We start with an 81-residue minibinder that has no reliably predicted position on its target, the class B acid phosphatase of Haemophilus influenzae. Every structure here, like every gain, loss or tie, is a computational estimate rather than a measurement.

Target sequence: GKTEPYTQSGTNAREMLQEQAIHWISVDQIKQSLEGKAPINVSFDIDDTVMLFSSPCFYHGQQKFSPGKHDYLKNQDFWNEVNAGCDKYSIPKQIAIDLINMHQARGDQVYFFTGRTAGKVDGVTPILEKTFNIKNMHPVEFMGSRERTTKYNKTPAIISHKVSIHYGDSDDDVLAAKEAGVRGIRLMRAANSTYQPMPTLGGYGEEVLINSSY

Starting binder: MSSFEKVLEEILKQIKQVAEERPEEAVIRVPKDEKEYFSYEEIEELMDEIFKELERLNLKLVNFKMNDKAVTLLVKRKKRR

Predicted starting complex, target first:
Amino acid sequence: GKTEPYTQSGTNAREMLQEQAIHWISVDQIKQSLEGKAPINVSFDIDDTVMLFSSPCFYHGQQKFSPGKHDYLKNQDFWNEVNAGCDKYSIPKQIAIDLINMHQARGDQVYFFTGRTAGKVDGVTPILEKTFNIKNMHPVEFMGSRERTTKYNKTPAIISHKVSIHYGDSDDDVLAAKEAGVRGIRLMRAANSTYQPMPTLGGYGEEVLINSSY
Amino acid sequence: MSSFEKVLEEILKQIKQVAEERPEEAVIRVPKDEKEYFSYEEIEELMDEIFKELERLNLKLVNFKMNDKAVTLLVKRKKRR
Repeated sequence: GKTEPYTQSGTNAREMLQEQAIHWISVDQIKQSLEGKAPINVSFDIDDTVMLFSSPCFYHGQQKFSPGKHDYLKNQDFWNEVNAGCDKYSIPKQIAIDLINMHQARGDQVYFFTGRTAGKVDGVTPILEKTFNIKNMHPVEFMGSRERTTKYNKTPAIISHKVSIHYGDSDDDVLAAKEAGVRGIRLMRAANSTYQPMPTLGGYGEEVLINSSY
Repeated sequence: MSSFEKVLEEILKQIKQVAEERPEEAVIRVPKDEKEYFSYEEIEELMDEIFKELERLNLKLVNFKMNDKAVTLLVKRKKRR
């Protein structure tokens, strides 16, 4: 059928390089690029960036609110339910653990900006804090609940928090960083992500984190 | 035995097989009936039983996907310290 080109876990950078010229970068190379510099602020998307989707909750949410469709993503009751603690079933990506540890060892501040709509309860912030051992945790900012004032919805948060590097998996993350005039680094989606189609890696000249699908 | 119970039993069986074969990592894919809906309570039981068995066998859940067609796990052996 119409399978994604990266349907197997652990698709490596060599296989992907045969498809297009991509500016690959590793966690160590990011660390090296920051050597000698003062601590900075960095920001992350959540779903498919630092966490694999909570597939059980999104499956349940789809079946409950819009069977076979994606209308549940526009349903406030779904977001009230999933944001209240369902991320306990999400799996942190090992690459994100490594990346966040590197930044925190530098004294960098870590922010999370998500396209999700806010729920009545923010159960996402405490789960991320515990999962990634975030020091000086900043509440997650839910862009889906904000009036859009820029072309890309994360741009104002990137600017207002003086973020130097924004990490994300989607075109909108890369383009928000570009709109804000800051460094954007793409993480790859896991091969079995529910968000399709897969973005074209390097399509905006962006740096792409090597081996970042998991 | 319900469809849910059959899926859970097969997942646990394959987790045990992975532990016995001792690969560094493995993919477990268990088909489900596309028309079968698991309740939220069944999903909680599924996840709790999976994590319990993986922990018992010193395996880490690296990825989990559930959709209308299958439940898929990527598991890895824990490195110890």

Each mutant is made from the best design so far and compared with it, and its replacements are carried forward only if it does better. Replaced residues always belong to the binder.

Problem: Is Lys32 to Leu, in a loop with no established contacts, expected to enhance or reduce affinity?

Solution: It is expected to reduce it. A charge gives way to a hydrophobic side chain, but neither design settles on the target, so no contact explains the loss.

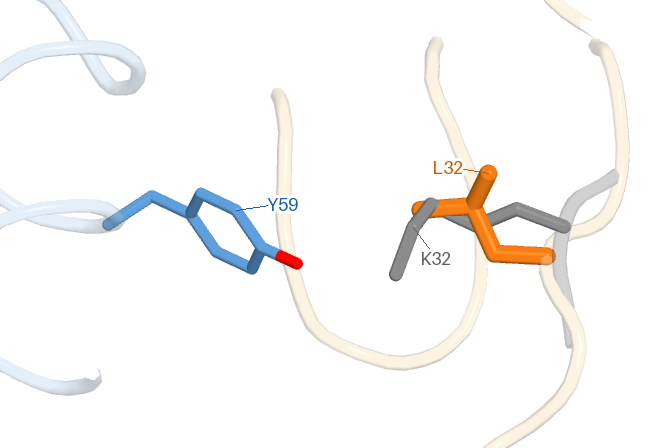
Lys32 to Leu is shown with target Tyr59, the old side chain in gray, the new in orange and the target's in blue. Only one of the repeated predictions is pictured each time, with dashes for its possible hydrogen bonds; the discussion ignores those that don't recur across predictions.

Problem: Are Lys32 to Tyr in the loop, Ile43 to Glu in helix 2 and Asn63 to Met in strand 2 likely to make the binder stickier?

Solution: No, likely less sticky. Its position remains uncertain, and the effects of the three replacements cannot be separated.

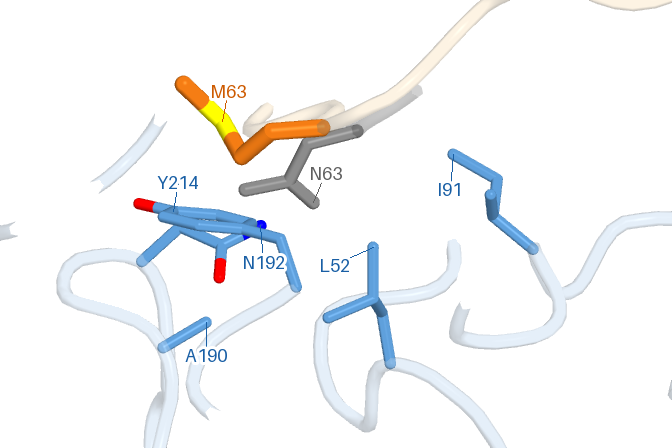
Asn63 to Met is shown with target Leu52, Ile91, Asn192 and Tyr214.

Problem: Does Tyr37 to Asp in a loop, with Asn63 to Ile and Met66 to Tyr in strand 2, impair binding?

Solution: Yes, predicted binding is impaired. Again there is no dependable interface from which to read a cause.

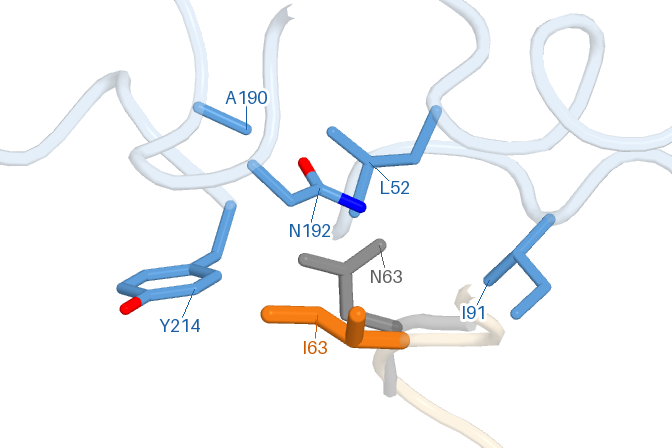
Asn63 to Ile is shown with target Leu52, Ile91, Asn192 and Tyr214.

Problem: Would you estimate that Tyr40 to Ala, in helix 2, improves, impairs or maintains binding?

Solution: It likely maintains it. Removing the aromatic ring leaves the binder without a clear position, and we keep the starting design.

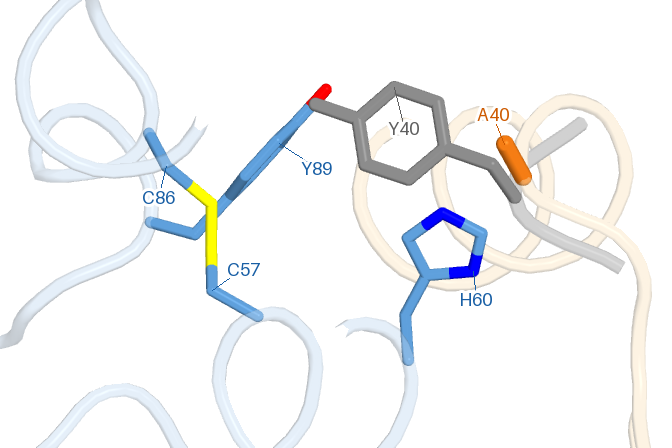
Tyr40 to Ala is shown with target Cys57, His60, Cys86 and Tyr89.

Problem: Would you expect Tyr40 to Phe in helix 2, with Val62 to Leu and Lys65 to Glu in strand 2, to help the binder engage the target?

Solution: Yes, it should help, and this becomes the best design so far. An interface emerges, with Phe40 resting against target His60 and Cys86. Leu62 only grazes target Leu52 and Ile91, and Glu65 brushes target Pro5, Tyr6, Ser55 and Asn192. The firmer contact at 40 suggests that a sizeable nonpolar group without a hydroxyl suits that patch, though any of the three replacements could contribute.

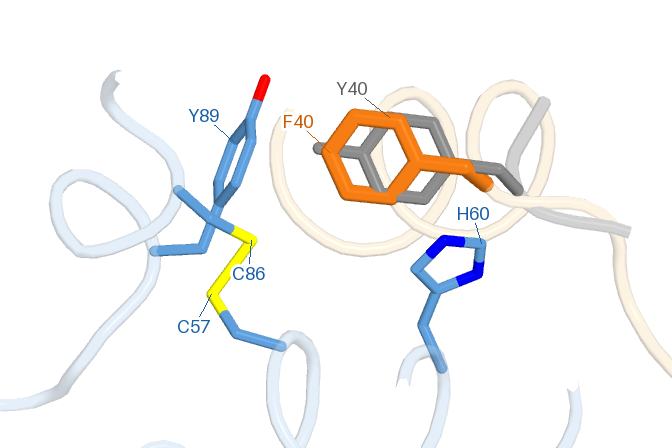
Tyr40 to Phe is shown with target Cys57, His60, Cys86 and Tyr89.

Problem: Binder Leu61, in strand 2, lies against target Ile91. If the binder carried Leu61 to Tyr, would binding get stronger?

Solution: No, it is predicted to weaken greatly, and the binder loses its defined position. Leucine against isoleucine is a good aliphatic match, which may leave no room for a long ring with a polar tip.

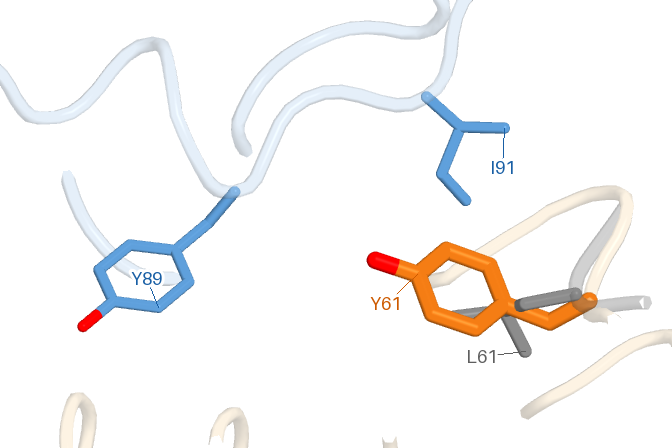
Leu61 to Tyr is shown with target Tyr89 and Ile91.

Problem: Binder Leu62 and Glu65 touch the target only lightly, while loop residue Asp68 hydrogen-bonds to target Gln63. Are Leu62 to Ile, Glu65 to Asp and Asp68 to Pro expected to enhance or reduce affinity?

Solution: They are expected to do neither. Ile62 meets target Tyr214, Pro68 meets target Tyr59, and Asp65 contacts target Tyr6 and hydrogen-bonds to target Asn192. Elsewhere, hydrogen bonds form to target Tyr6 while those to target Tyr59 and Ser55 disappear, so gains and losses may cancel.

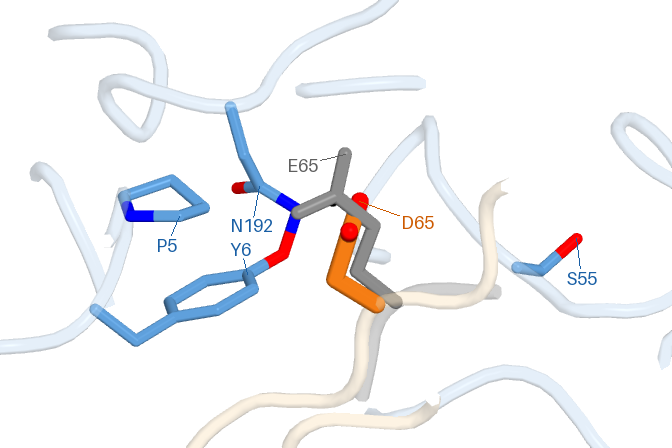
Glu65 to Asp is shown with target Pro5, Tyr6, Ser55 and Asn192.

Problem: Binder Met47, in helix 2, spans target Pro56 and Tyr89, Leu62 grazes target Leu52 and Ile91, and Leu74, in strand 3, meets target Tyr6. Are Met47 to Asn, Leu62 to Val and Leu74 to Trp likely to make the binder stickier?

Solution: No, probably less sticky, though this prediction is uncertain. Val62 reaches target Tyr214, but Asn47 loses target Pro56, and Trp74 only skims target Asn192. Lost hydrophobic contact may outweigh new hydrogen bonds to target His60 and Gln63.

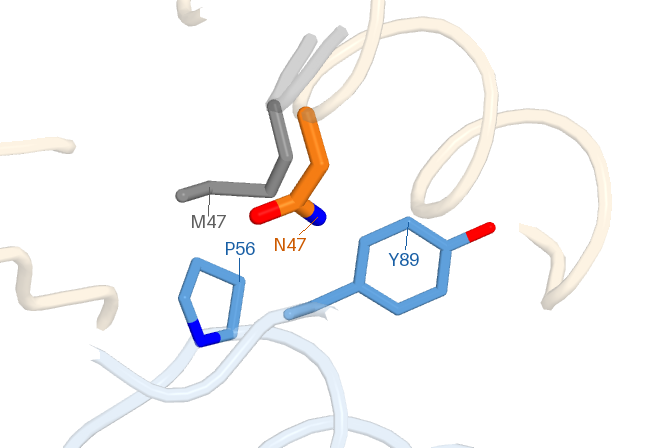
Met47 to Asn is shown with target Pro56 and Tyr89.

Problem: Binder Phe64, in strand 2, sits against target Pro56. Does Phe64 to Ile impair binding?

Solution: No, it improves predicted binding, and we carry it forward. Ile64 keeps the proline contact, the backbone of binder Phe38 hydrogen-bonds to target His60, and binder Phe40 and Ile43 reach target Cys57. Phe40 leaves target Cys86, and binder Lys32 loses its bond to target Tyr59. The smaller hydrophobic side chain perhaps lets the helix and loop settle more snugly.

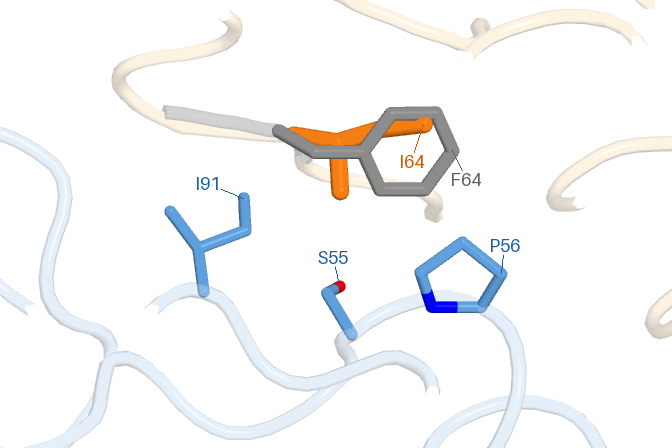
Phe64 to Ile is shown with target Ser55, Pro56 and Ile91.

Problem: Binder Asn63, in strand 2, touches target Leu52 and hydrogen-bonds to target Asn192. Would you estimate that Asn63 to Tyr improves, impairs or maintains binding?

Solution: It likely impairs it. The ring lies against target Asn192 and Tyr214, but both the hydrogen bond and the leucine contact are gone. A compact amide seems to suit this site better than added bulk.

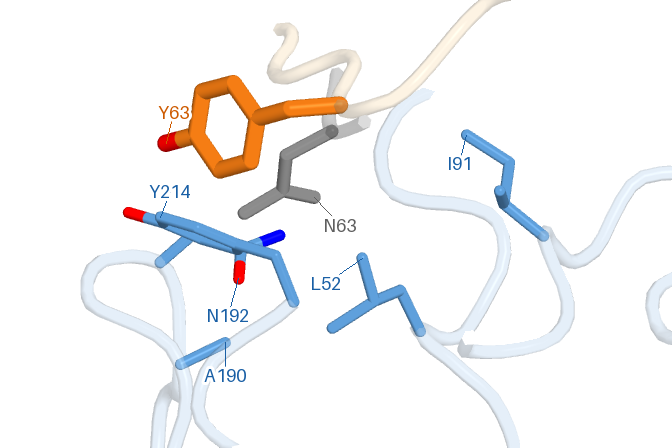
Asn63 to Tyr is shown with target Leu52, Ile91, Asn192 and Tyr214.

Problem: In the best design so far, Asp68 leans on target Tyr59 and hydrogen-bonds to it. Would you expect Asp68 to Pro alone to help engagement?

Solution: No, predicted engagement seems unaffected. Proline keeps the contact without the hydrogen bond. That bond may be worth little, or new ones to target Tyr89 and Ser54 may compensate.

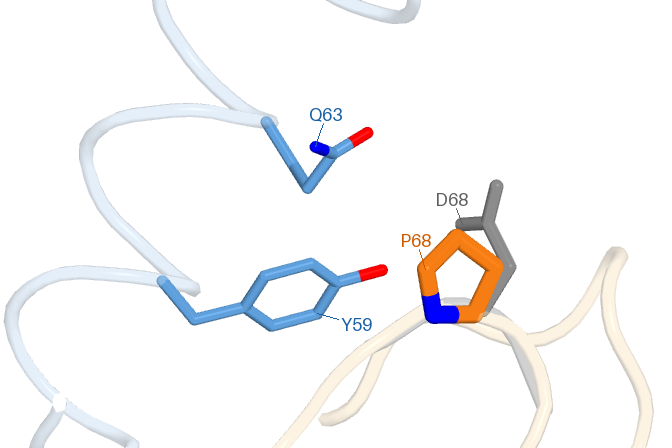
Asp68 to Pro is shown with target Tyr59 and Gln63.

Problem: Binder Phe38 and Met66 make backbone hydrogen bonds to target His60 and Ser55, respectively. Met66 also covers target Pro56 and Tyr59, and Leu62 now meets target Tyr214. With Phe38 to Tyr, Leu62 to Ile and Met66 to Leu, would binding get stronger?

Solution: No, computed binding stays about the same. All three positions keep their partners, plausibly because the replacements are conservative and backbone bonds need no particular side chain.

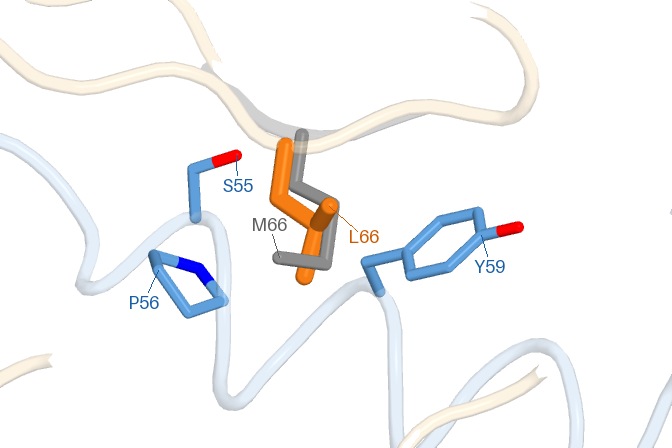
Met66 to Leu is shown with target Ser55, Pro56 and Tyr59.

Problem: In helix 2, binder Glu44 forms a salt bridge with target Lys88, Asp48 hydrogen-bonds to target Tyr89, and both lie against that tyrosine. Binder Glu65 skims target Ser55, Asn192 and Thr194. Are Glu44 to Gln, Asp48 to Trp and Glu65 to His expected to enhance or reduce affinity?

Solution: They are expected to reduce it sharply, and the binder can no longer be placed reliably. Bulky tryptophan may disrupt the fit around target Tyr89, but three negative charges vanish together, so the cause is unresolved.

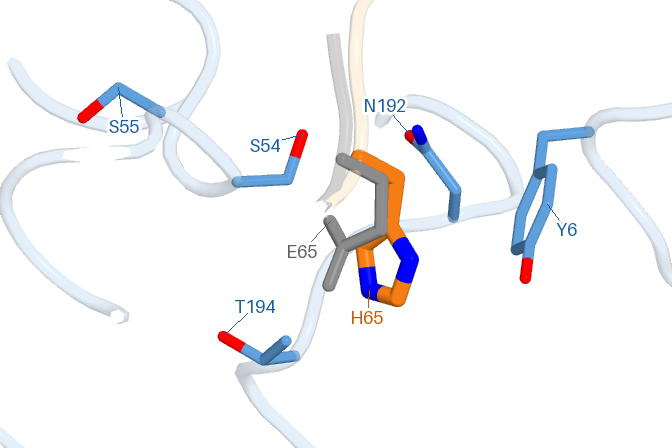
Glu65 to His is shown with target Tyr6, Ser55, Asn192 and Thr194.

Problem: Binder Tyr37 touches and hydrogen-bonds to target Gln63, the Phe38 backbone bonds to target His60, and Leu62 meets target Tyr214. Are Tyr37 to Phe, Phe38 to Tyr and Leu62 to Ile likely to make the binder stickier?

Solution: No, it is likely unchanged. Phe37 loses the hydrogen bond but stays against the glutamine, and the other two keep their contacts. The hydroxyl at 37 appears dispensable.

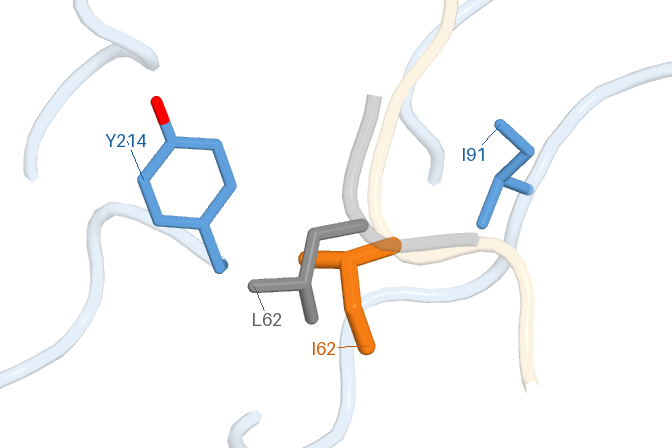
Leu62 to Ile is shown with target Ile91 and Tyr214.

Problem: Binder Tyr37 contacts target Gln63, while Ile64 and Met66 share target Pro56. Do Tyr37 to Asn, Ile64 to Asp and Met66 to Phe impair binding?

Solution: Yes, modelled binding is impaired. Asn37 hydrogen-bonds to target Tyr59 and Gln63, and Phe66 keeps methionine's partners. Asp64 gains a backbone bond to target Asn192 but leaves the proline. Putting a charge at that hydrophobic contact is a plausible cause, though it is not tested alone.

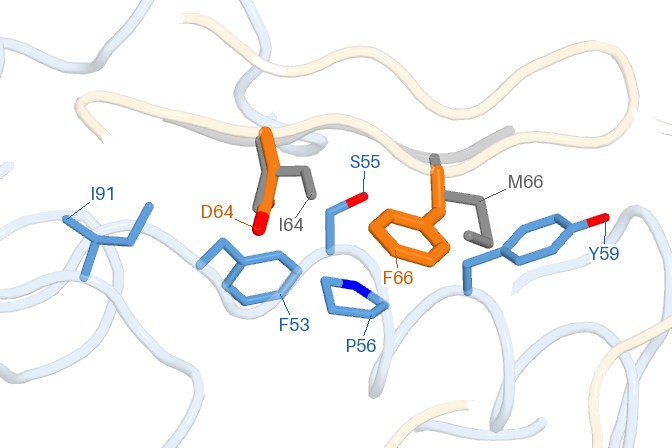
Met66 to Phe and Ile64 to Asp are shown with target Ser55, Pro56, Tyr59 and Ile91.

Problem: Binder Phe40 rests on target Cys57 and His60, Ile64 on target Pro56, and Asp68 on target Tyr59. Would you estimate that Phe40 to Tyr, Ile64 to Phe and Asp68 to Pro improve, impair or maintain binding?

Solution: They likely impair it severely, leaving no trustworthy interface. Since Pro68 alone is neutral, suspicion falls on the two restored starting residues. Phe64 reverses an earlier gain, and the hydroxyl of Tyr40 may be hard to accommodate.

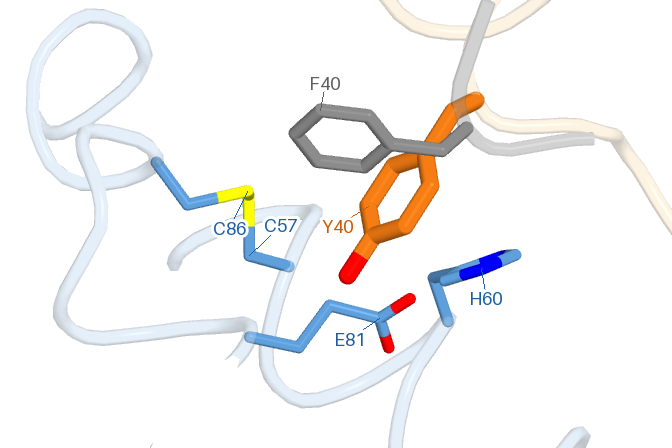
Phe40 to Tyr is shown with target Cys57, His60, Glu81 and Cys86.

Problem: Binder Ile43, in helix 2, nestles against target Pro56 and Cys57. Would you expect Ile43 to Tyr to help engagement?

Solution: No, it is expected to hinder it greatly. Tyr43 hydrogen-bonds to the backbone of both residues and touches target Pro56, His60, Cys86 and Tyr89. Yet binder Phe38, Phe40 and Met66 lose their contacts with target His60, Cys57 and Pro56, respectively. The large ring probably gains its contacts by displacing its neighbours.

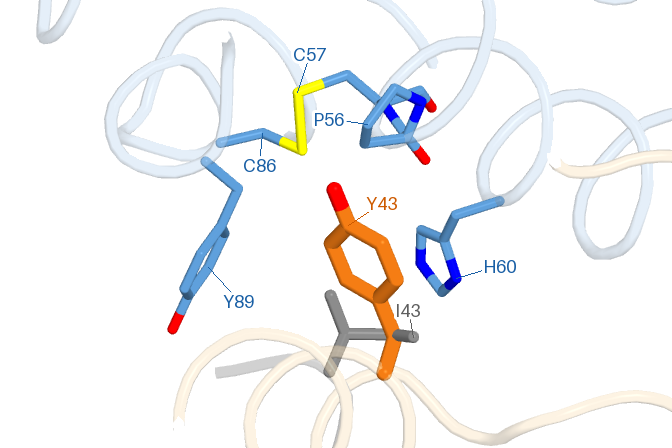
Ile43 to Tyr is shown with target Pro56, Cys57, His60, Cys86 and Tyr89.

Problem: Binder Phe40 touches target Cys57 and His60, Glu44 pairs with target Lys88 and lies on target Tyr89, and Leu62 meets target Tyr214. With Phe40 to Leu, Glu44 to Lys and Leu62 to Ile, would binding get stronger?

Solution: Yes, it is predicted to strengthen, and all three are kept. Leu40 contacts target His60 and Glu81, Lys44 gives up the salt bridge but stays on target Tyr89, and Ile62 keeps target Tyr214. Binder Lys32 regains its bond to target Tyr59. Ile62 also appears in several neutral mutants, so the benefit may come from 40 or 44, although neither is isolated.

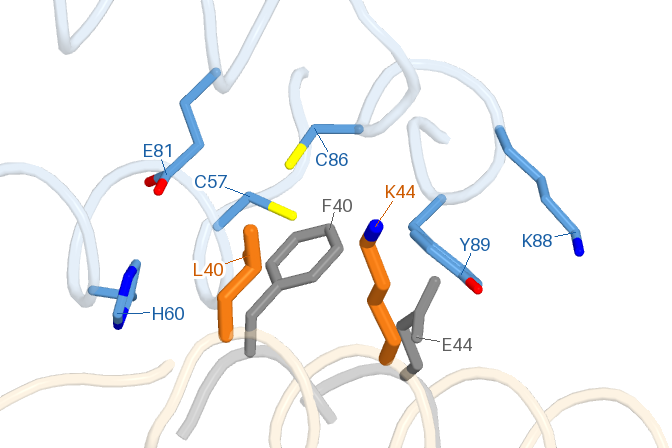
Phe40 to Leu and Glu44 to Lys are shown with target His60, Glu81, Lys88 and Tyr89.

This mutant is the best overall, differing from the start by Tyr40 to Leu, Glu44 to Lys, Val62 to Ile, Phe64 to Ile and Lys65 to Glu. It is predicted to bind far better than the starting design, with moderate confidence in its interface.

Final binder: MSSFEKVLEEILKQIKQVAEERPEEAVIRVPKDEKEYFSLEEIKELMDEIFKELERLNLKLINIEMNDKAVTLLVKRKKRR

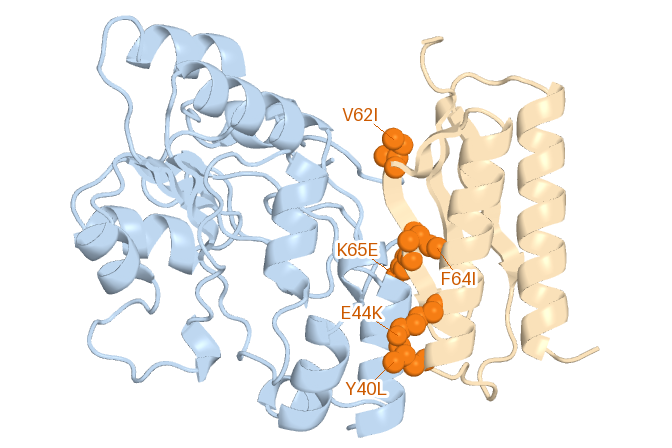
The final complex is shown with the target in pale blue, the binder in pale orange and side chains that differ from the start as orange spheres.

What, then, does this target want? The predictions favor medium-sized hydrophobic side chains along helix 2 and strand 2. Binder Ile43, Met47, Ile64 and Met66 surround target Pro56, while binder Leu40, Leu61 and Ile62 meet target His60, Ile91 and Tyr214, respectively. Around these, they favor compact polar partners: Asn63 for target Asn192, and Asp48 for target Lys88 and Tyr89. Backbone hydrogen bonds from binder positions 38 and 66 complete the fit. Conservative replacements at 37, 38, 62 and 66 seem tolerated, as does proline at 68, and position 44 needs no salt bridge.

The predictions argue most clearly against tyrosine at 43, 61 or 63 and phenylalanine at 64. More tentatively, because the evidence comes from combined replacements, they disfavor tyrosine at 40, asparagine at 47, aspartate at 64 and tryptophan at 48 or 74. Above all, they favor side chains that fill their own space while leaving their neighbours' contacts intact.